Nanobody mutations and predicted binding to Sphingosinithalassobacter TonB

The starting design is a 118-residue nanobody modelled against the energy transducer TonB from Sphingosinithalassobacter, which it meets with all three CDR loops and one face of its framework. The target sequence may represent a single domain. All structures here, and all judgments of how a mutation affects binding, come from computation and not from experiment.

Target: MLIASLLILATQDAAAAATPIDQAKWITAAQYPQGARDAGEEGTVGYVLLVDAEGKVTNCAISRPTRSWRLDTATCRILRERARFTPARDAQGRAVPGRFEGAFTWQLAR

Starting nanobody: QVQLQESGGGLVQAGGSLRLSCAASGTTLSDNLVGWYRQAPGKEREFVATIHRGDITDYADSVKGRFTISRDNAKNTVYLQMNSLKPEDTAVYYCAVIEYYRGSRYYWGQGTQVTVSS

Computed backbone of the complex, before any changes:
Amino acid sequence: MLIASLLILATQDAAAAATPIDQAKWITAAQYPQGARDAGEEGTVGYVLLVDAEGKVTNCAISRPTRSWRLDTATCRILRERARFTPARDAQGRAVPGRFEGAFTWQLAR
Amino acid sequence: QVQLQESGGGLVQAGGSLRLSCAASGTTLSDNLVGWYRQAPGKEREFVATIHRGDITDYADSVKGRFTISRDNAKNTVYLQMNSLKPEDTAVYYCAVIEYYRGSRYYWGQGTQVTVSS
């Protein structure tokens, strides 16, 4: 006999997550740091964003580095400026601070 | 204010070993991503090794198996054990901290010279 009451509580009480707006446009090829391009540096960066109740980034942290300090630094600088979200919401539908985990692949043209 | 102080560099024969240290103040290394980078004359500063929260490590292919990054949280110090050194390892070695939150800025030490003679 299965007990499902835990699942009902989780789904009913879950806050709506912060949802990215136009994520594909946040980081573009034009923003490739020149020093990294000249050095042939590439990589996938993992990051964590703290998002306020207005959908703006208040903090950015690198959770997985690219081995390039230039690419890591540029990632958070760009995301703090350009990333936008539909804010997280609590169980009452009020906008609240949230967090978002993401990744981006810095790749040079062949 | 974050300050990093490298030590342990010097002149060593090829095949030898050195241990670099980086003592930190103004930040807690166990909470952050910490690493070693190096710069040879006329070249760009390049990745050597990092240690992340949970002791997750990463190494440049050229040093993997020869270098080991570690840290001592009680001393707020990160180390680079360098074995089987080669002349191409000659560089100024820099400690770096990527502080979580506040934009993920890299903080750098002053560097310590490592010279490997053939």
């Amino acid at each position: 006999m299965l007990i499902a009451s835990l699942l009902i509580l989780a789904t009913q009480d879950a806050a709506a997550a912060a949802t990215p707006i136009d994520q594909a446009k946040w980081i573009t090829a034009a923003q490739y740091p020149q020093g990294a391009r000249d050095a042939g540096e590439e990589g996938t960066v993992g990051y964590v964003l703290l998002v306020d109740a207005e959908g703006k980034v208040t903090n950015c942290a690198i959770s997985r580095p690219t081995r390039s300090w230039r690419l890591d630094t540029a990632t958070c600088r760009i995301l703090r400026e350009r990333a936008r979200f539909t804010p997280a919401r609590d169980a009452q539908g009020r906008a609240v601070p949230g967090r978002f985990e993401g990744a981006f692949t810095w790749q040079l043209a062949r | 204010q974050v300050q990093l102080q490298e030590s342990g560099g010097g002149l060593v024969q090829a095949g030898g070993s050195l241990r670099l240290s980086c003592a930190a103040s103004g930040t807690t290394l166990s909470d952050n991503l910490v690493g070693w980078y190096r710069q040879a004359p006329g070249k760009e500063r390049e990745f050597v090794a990092t240690i992340h929260r949970g002791d997750i490590t990463d190494y440049a292919d050229s040093v993997k198996g020869r270098f080991t990054i570690s840290r001592d949280n009680a001393k707020n110090t990160v180390y680079l054990q360098m074995n089987s050194l080669k002349p191409e390892d000659t560089a100024v070695y820099y400690c770096a901290v990527i502080e979580y939150y506040r934009g993920s800025r890299y903080y750098w030490g002053q560097g310590t010279q490592v010279t490997v003679s053939s």

Numbering runs sequentially along each chain, not by an antibody scheme. The nanobody's Leu33 (CDR1) and His52 (CDR2) rest on target Pro65, and His52 also contacts target Ser63 and hydrogen-bonds to its backbone. Target Arg67, a loop residue, is held by a salt bridge from binder Asp58, the backbone of Tyr59 and the ring of Phe47. On the adjoining target helix, Trp69 lies against binder Tyr37, Tyr106 and Trp108, while Arg70 pairs with binder Glu44. In CDR3, Tyr100 covers target Ala61 and Ile62, Tyr101 reaches target Leu50 and Asn59, and Ser104 sits against target Cys76. This design is the current lead at the outset, and each variant is made from, and compared with, whichever design leads at the time.

D58Q/Y106N reduces predicted binding, and the starting design stays. Asp58 supplies the negative charge for target Arg67, and Tyr106 lies against target Trp69 and Asp72, hydrogen-bonding to the latter. The variant gives up both the charge and the ring and cannot be placed reliably on the target. Either loss could be responsible.

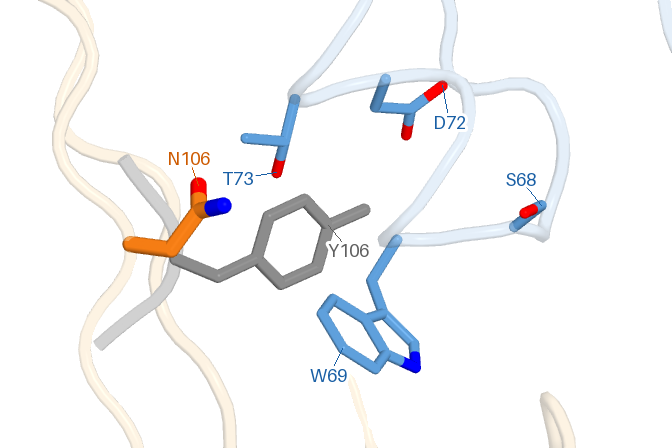
Y106N near target Trp69 and Asp72, with the variant laid onto the earlier pose, the old side chain in gray, the new one in orange and target residues in blue. Here and below, any dashes link polar atoms that lie close in one sampled model; the text counts only contacts that most of the models share.

With G103D/S104G, the modelled interaction gets stronger. Gly103 only grazes target Cys60 and Cys76, whereas Asp103 lies against Arg80 on the target helix, forms a salt bridge with it and hydrogen-bonds to the backbone of target Cys60. Gly104 exchanges the serine's contact with Cys76 for a main-chain hydrogen bond to Cys60. CDR3 thus appears to fasten onto a target strand and helix together, although the share of each mutation is unknown. Both are carried forward.

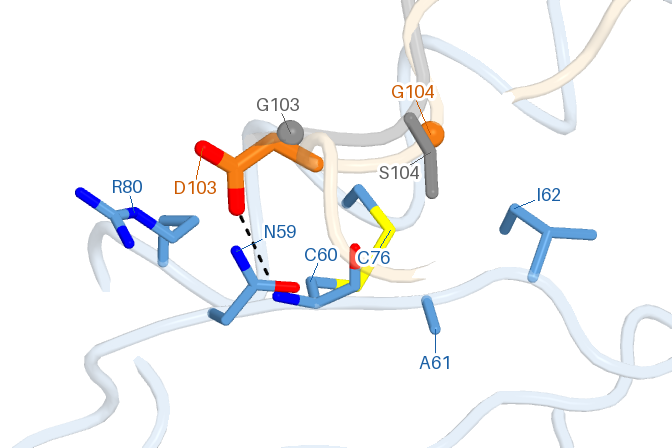
G103D/S104G with target residues including Cys60, Cys76 and Arg80.

Y59Q/Y101Q is expected to hurt and is set aside. Gln59 keeps the backbone hydrogen bond to target Arg67. The contacts change at binder position 101, where tyrosine covers target Leu50, Asn59 and Ala61 and bonds to Asn59 through its backbone, while glutamine only brushes Asn59.

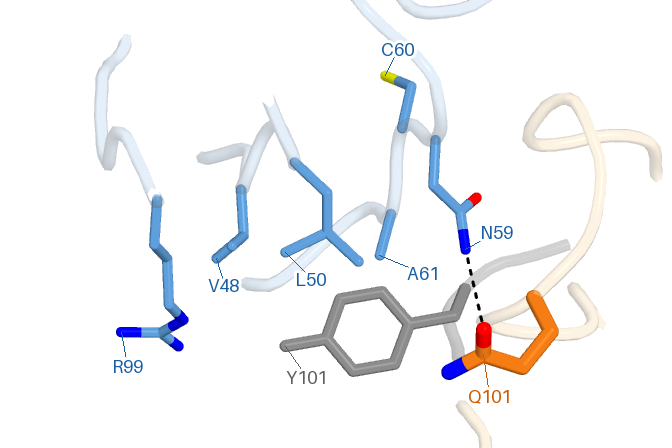
Y101Q with target residues including Leu50, Asn59 and Ala61.

Y59Q alone leaves predicted binding essentially unchanged and is not adopted. The bond to target Arg67 comes from the binder's main chain, which probably explains why the side chain can be exchanged. This points to Y101Q, alone or in combination, as the source of the preceding loss.

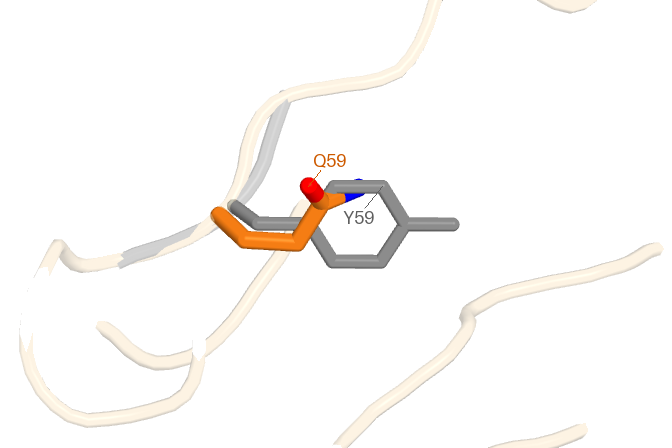
Y59Q, with no target residue near enough to be drawn.

D103M/Y106T is predicted to be strongly deleterious. Methionine cannot reproduce the salt bridge from Asp103 to target Arg80, and threonine is probably too short to span target Trp69 and Asp72 as Tyr106 does. The variant has no dependable pose, so this reading rests on the contacts of the current lead, which is retained.

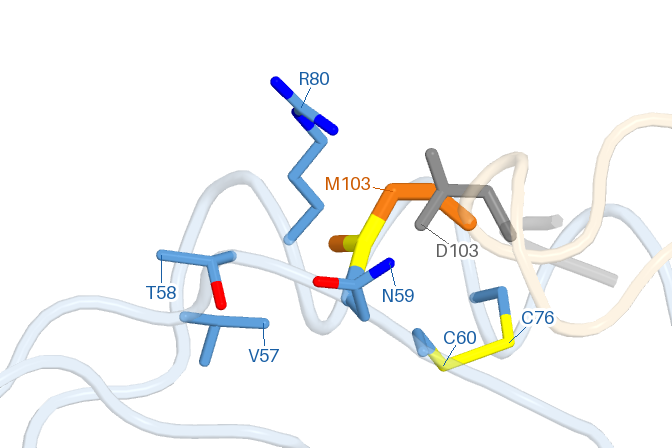
D103M with target residues including Asn59, Cys60 and Arg80.

Y101L/G104L makes the modelled interaction much weaker and is dropped. In the current lead, Tyr101 lies over target Leu50, Asn59 and Ala61, and Gly104 pairs its backbone with that of target Cys60. A leucine at binder position 104 may obstruct this close approach, but the variant's placement is uncertain and the two effects cannot be separated.

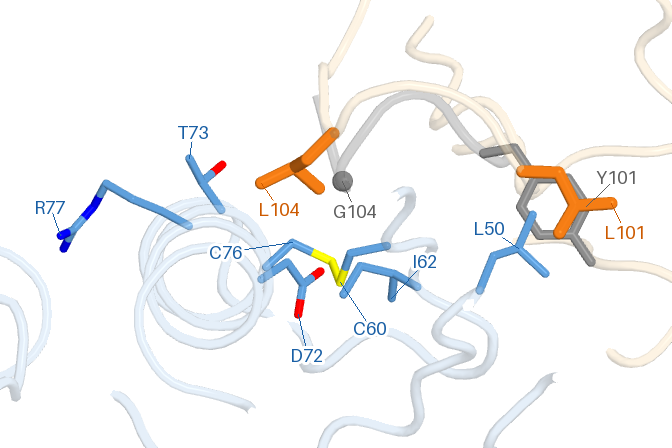
Y101L/G104L with target residues including Leu50, Cys60, Thr73 and Cys76.

L33I improves predicted binding and joins the current lead. Both isomers rest on target Pro65. Nearby, binder His52 loses its hydrogen bond to the target Ser63 backbone and settles back against Pro65. The β-branched side chain may fit this loop better, but the contacts offer no clear explanation.

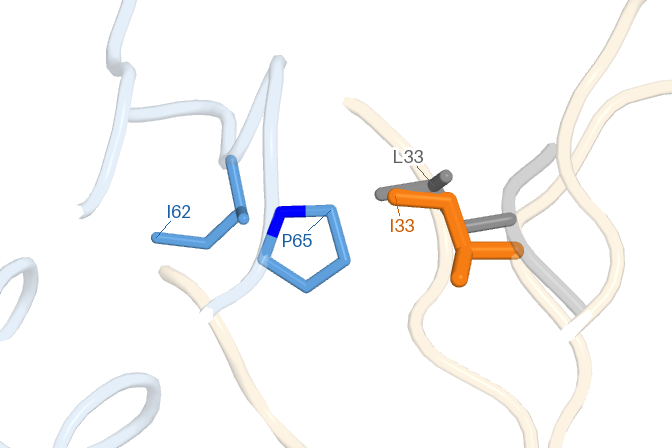
L33I beside target Ile62 and Pro65.

Y101N is predicted to be about neutral, and tyrosine stays. Asn101 barely reaches target Asn59, giving up the ring's packing on Leu50, Asn59 and Ala61. That packing therefore seems dispensable in this background. Glutamine sheds the same packing, so its loss alone does not explain why Y59Q/Y101Q fares worse.

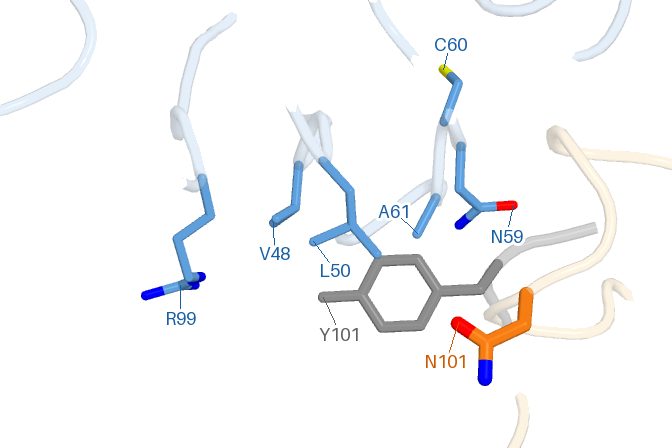
Y101N with target residues including Leu50, Asn59 and Ala61.

For G104M/Y106H, predicted binding is greatly reduced, and neither mutation is kept. In the current lead, the Gly104 backbone now hydrogen-bonds to target Thr73, close to where Tyr106 meets target Trp69 and Asp72. Methionine adds bulk and histidine shortens the ring's reach. Either could unseat CDR3 from the helix, though there is no reliable pose to show it.

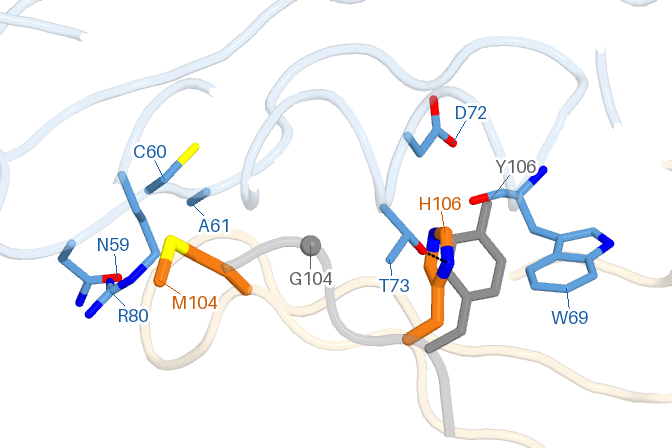
G104M/Y106H with target residues including Cys60, Trp69, Asp72 and Thr73.

Y100D/G104N is expected to hurt badly and is discarded. Asp100 retains little of the tyrosine's contact with target Ala61 and puts a charge near a nonpolar side chain. Asn104 presses against target Cys60, Ile62 and Cys76 but lacks the glycine's bond to Thr73. Binder Asp103 loses its hydrogen bonds to target Cys60 and its packing on Arg80, although His52 recovers its bond to target Ser63. One plausible reading is that a side chain at position 104 pushes its neighbour out of place, with the missing ring perhaps adding to the cost.

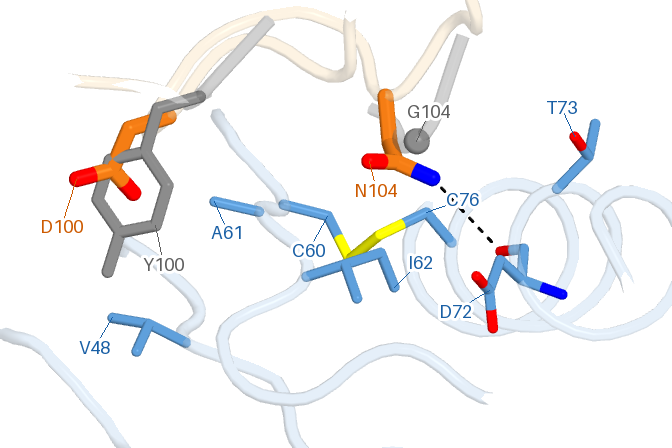
Y100D/G104N with target residues including Cys60, Ala61, Ile62 and Cys76.

With Y106W, the modelled interaction gets much weaker, so Tyr106 remains. Tryptophan still lies on target Trp69 and Asp72 and extends to Thr73, but its hydrogen bond goes to Thr73 instead of Asp72. Binder Asp103 again loses its bonds to the target Cys60 backbone while His52 regains its bond to target Ser63. The larger ring seems to gain local contact at the expense of the fit elsewhere in CDR3.

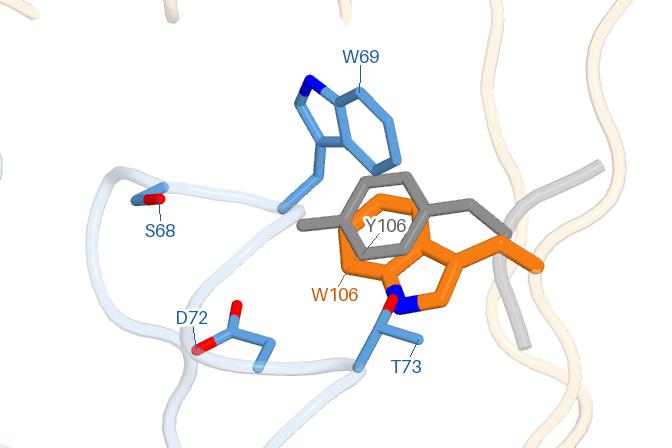
Y106W beside target Ser68, Trp69, Asp72 and Thr73.

H52T/I98S is predicted to be beneficial, and both mutations enter the current lead. Thr52 takes over the histidine's contact with target Pro65. Binder position 98 stays marginal, with isoleucine skimming target Pro65 and Asp72 and serine skimming Ile62. Further along CDR3, the backbones of Tyr100 and Asp103 gain hydrogen bonds to target Asn59, while Asp103 gives up its main-chain pairing with Cys60. The smaller residues may let the loop settle better along the target strand, but neither can be credited alone.

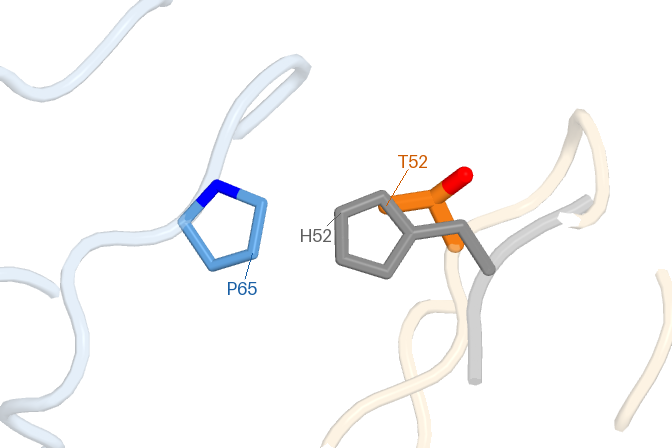
H52T beside target Pro65.

I33L/D103G sharply reduces predicted binding and is not retained. Both mutations restore starting residues, and no trustworthy pose emerges. Ile33 contacts target Ile62 and Pro65 in the current lead, while Asp103 bonds to target Asn59, Cys60 and Arg80. Removing the carboxylate is a likely cost, but the variant also undoes the favorable L33I.

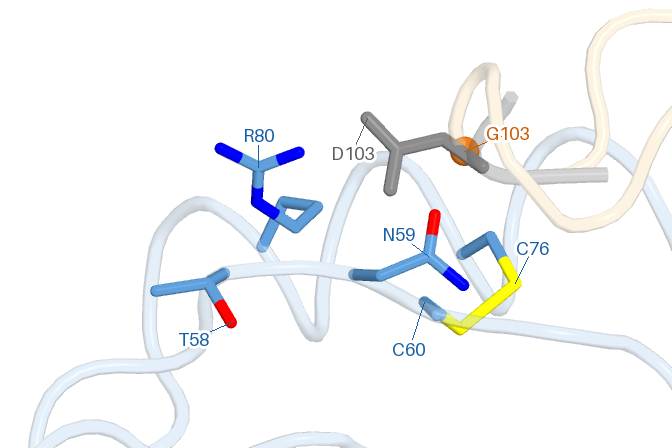
D103G near target Asn59, Cys60 and Arg80, with the variant laid onto the earlier pose.

D58W/R102Q is expected to hurt considerably, leaving the current lead in place. Trp58 lies on target Arg64 and Pro65 instead of forming a salt bridge with Arg67. Binder residue 102 makes only glancing contact, with target Asn59 before and Cys60 after. The nanobody shifts: Tyr100 and Asp103 lose their backbone bonds to target Asn59, and Gly104, which pairs with target Cys60 in the current lead, switches to Thr73. The new packing apparently cannot make up for these polar contacts.

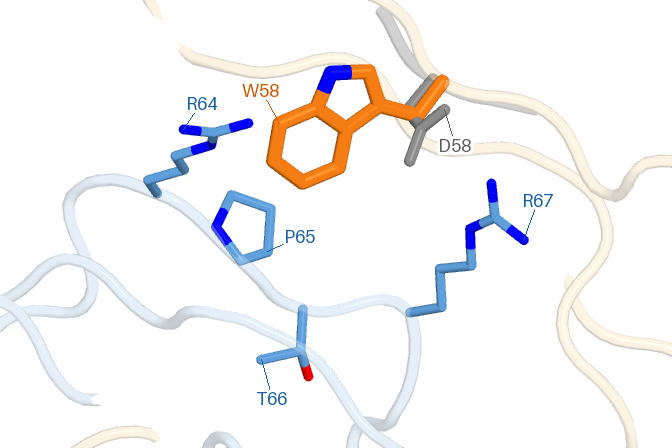
D58W beside target Arg64, Pro65, Thr66 and Arg67.

D58G is predicted to be highly deleterious, and Asp58 is kept. Glycine removes the carboxylate that pairs with target Arg67, and the nanobody no longer has a well-defined placement. This single mutation shows that the model depends on Asp58, most likely for its salt bridge, though added backbone flexibility could contribute.

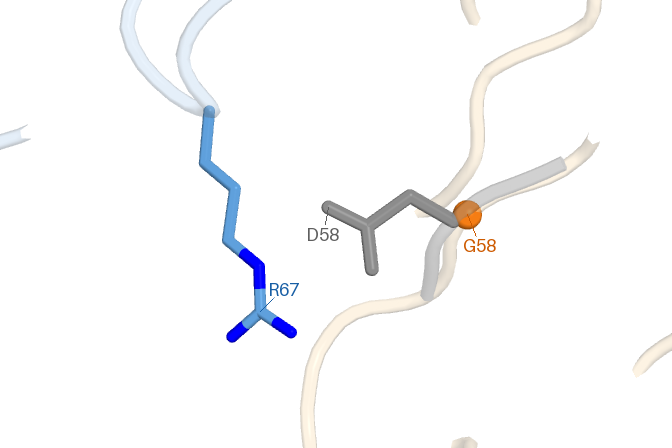
D58G near target Arg67, with the variant laid onto the earlier pose.

D103V makes the modelled interaction far weaker and is set aside. Valine still touches target Arg80, but the salt bridge disappears along with the hydrogen bonds to target Asn59 and Cys60. The value of Asp103 therefore seems to lie in its charge and hydrogen bonding, which nonpolar contact does not replace.

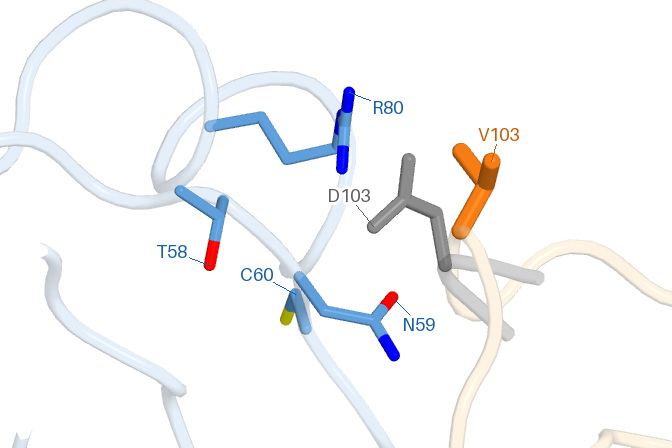
D103V beside target Thr58, Asn59, Cys60 and Arg80.

With Y100W/D103R, predicted binding is greatly reduced, and the current lead stands. Arg103 would bring a positive charge toward target Arg80 in place of the aspartate's negative one. Trp100 enlarges a residue that rests on target Ala61 and bonds through its backbone to Asn59. Repulsion and crowding are both plausible, but the pose is too uncertain to distinguish them.

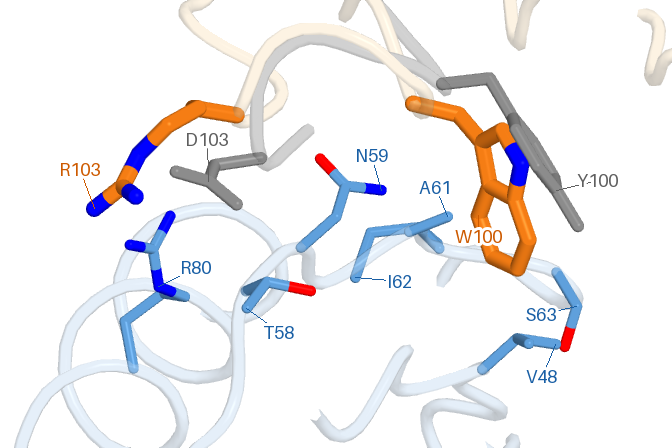
Y100W/D103R near target Asn59, Ala61 and Arg80, with the variant laid onto the earlier pose.

I33P/R53S is expected to help, and both mutations are adopted. Pro33 sits against target Ile62 and Pro65 just as isoleucine does, and neither arginine nor serine at binder position 53 makes lasting contact with the target. The contacts do not account for the gain. Proline may stiffen CDR1, or removing a positive charge may suit this arginine-rich surface.

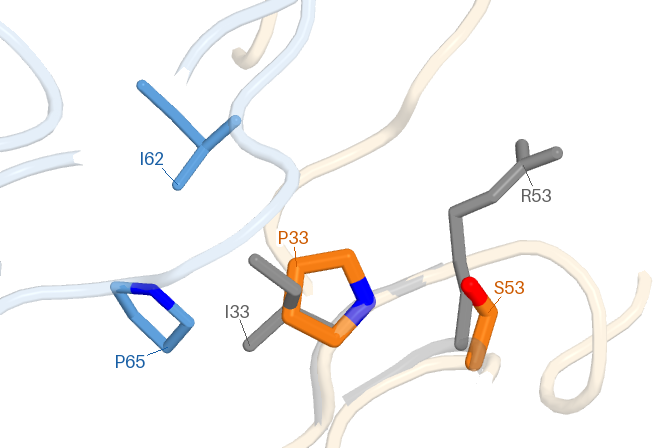
I33P/R53S with target Ile62 and Pro65, the old binder laid onto the new pose.

This variant is the best design overall, with predicted binding far stronger than at the start and a confidently modelled interface. It differs from the starting nanobody by L33P/H52T/R53S/I98S/G103D/S104G.

Final nanobody: QVQLQESGGGLVQAGGSLRLSCAASGTTLSDNPVGWYRQAPGKEREFVATITSGDITDYADSVKGRFTISRDNAKNTVYLQMNSLKPEDTAVYYCAVSEYYRDGRYYWGQGTQVTVSS

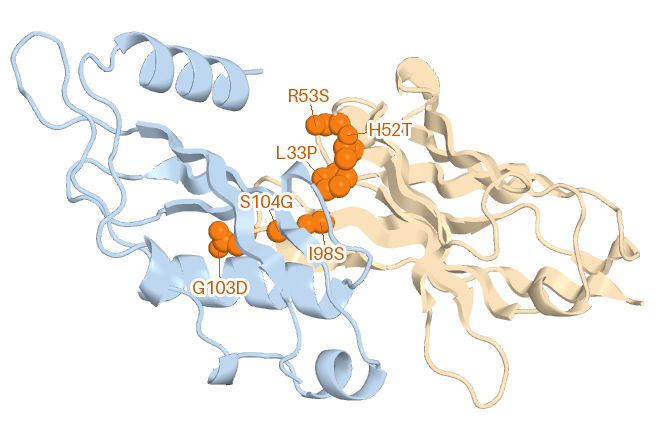
The whole final complex, with the target in pale blue, the nanobody in pale orange and side chains that differ from the start as orange spheres.

The predictions favor a binder that meets this target's arginines with acidic side chains. The clearest cases are binder Asp58 at target Arg67 and binder Asp103 at target Arg80, each supported by a single mutation. The framework adds untested salt bridges from Glu44 to target Arg70 and from Asp61 to target Arg67, although binder Lys64 puts a like charge near Arg67. At the helix, the predictions favor tyrosine at binder position 106, where it hydrogen-bonds to target Asp72 and joins binder Tyr37 and Trp108 around target Trp69. Along the strand, they favor a CDR3 backbone close enough for Tyr100, Asp103 and Gly104 to bond with target Asn59 and Cys60.

Over target Ile62 and Pro65, the preferred designs carry a compact nonpolar residue at binder position 33, either isoleucine or proline, the latter tested only with Ser53. The smaller Thr52 and Ser98 are favored as a pair. Binder position 59 tolerates glutamine and position 101 tolerates asparagine. The predictions argue against removing the acid at position 58 or 103 and against enlarging Tyr106 to tryptophan. They also disfavor smaller replacements for Tyr106 and added bulk at Gly104, though those changes appear only alongside other mutations.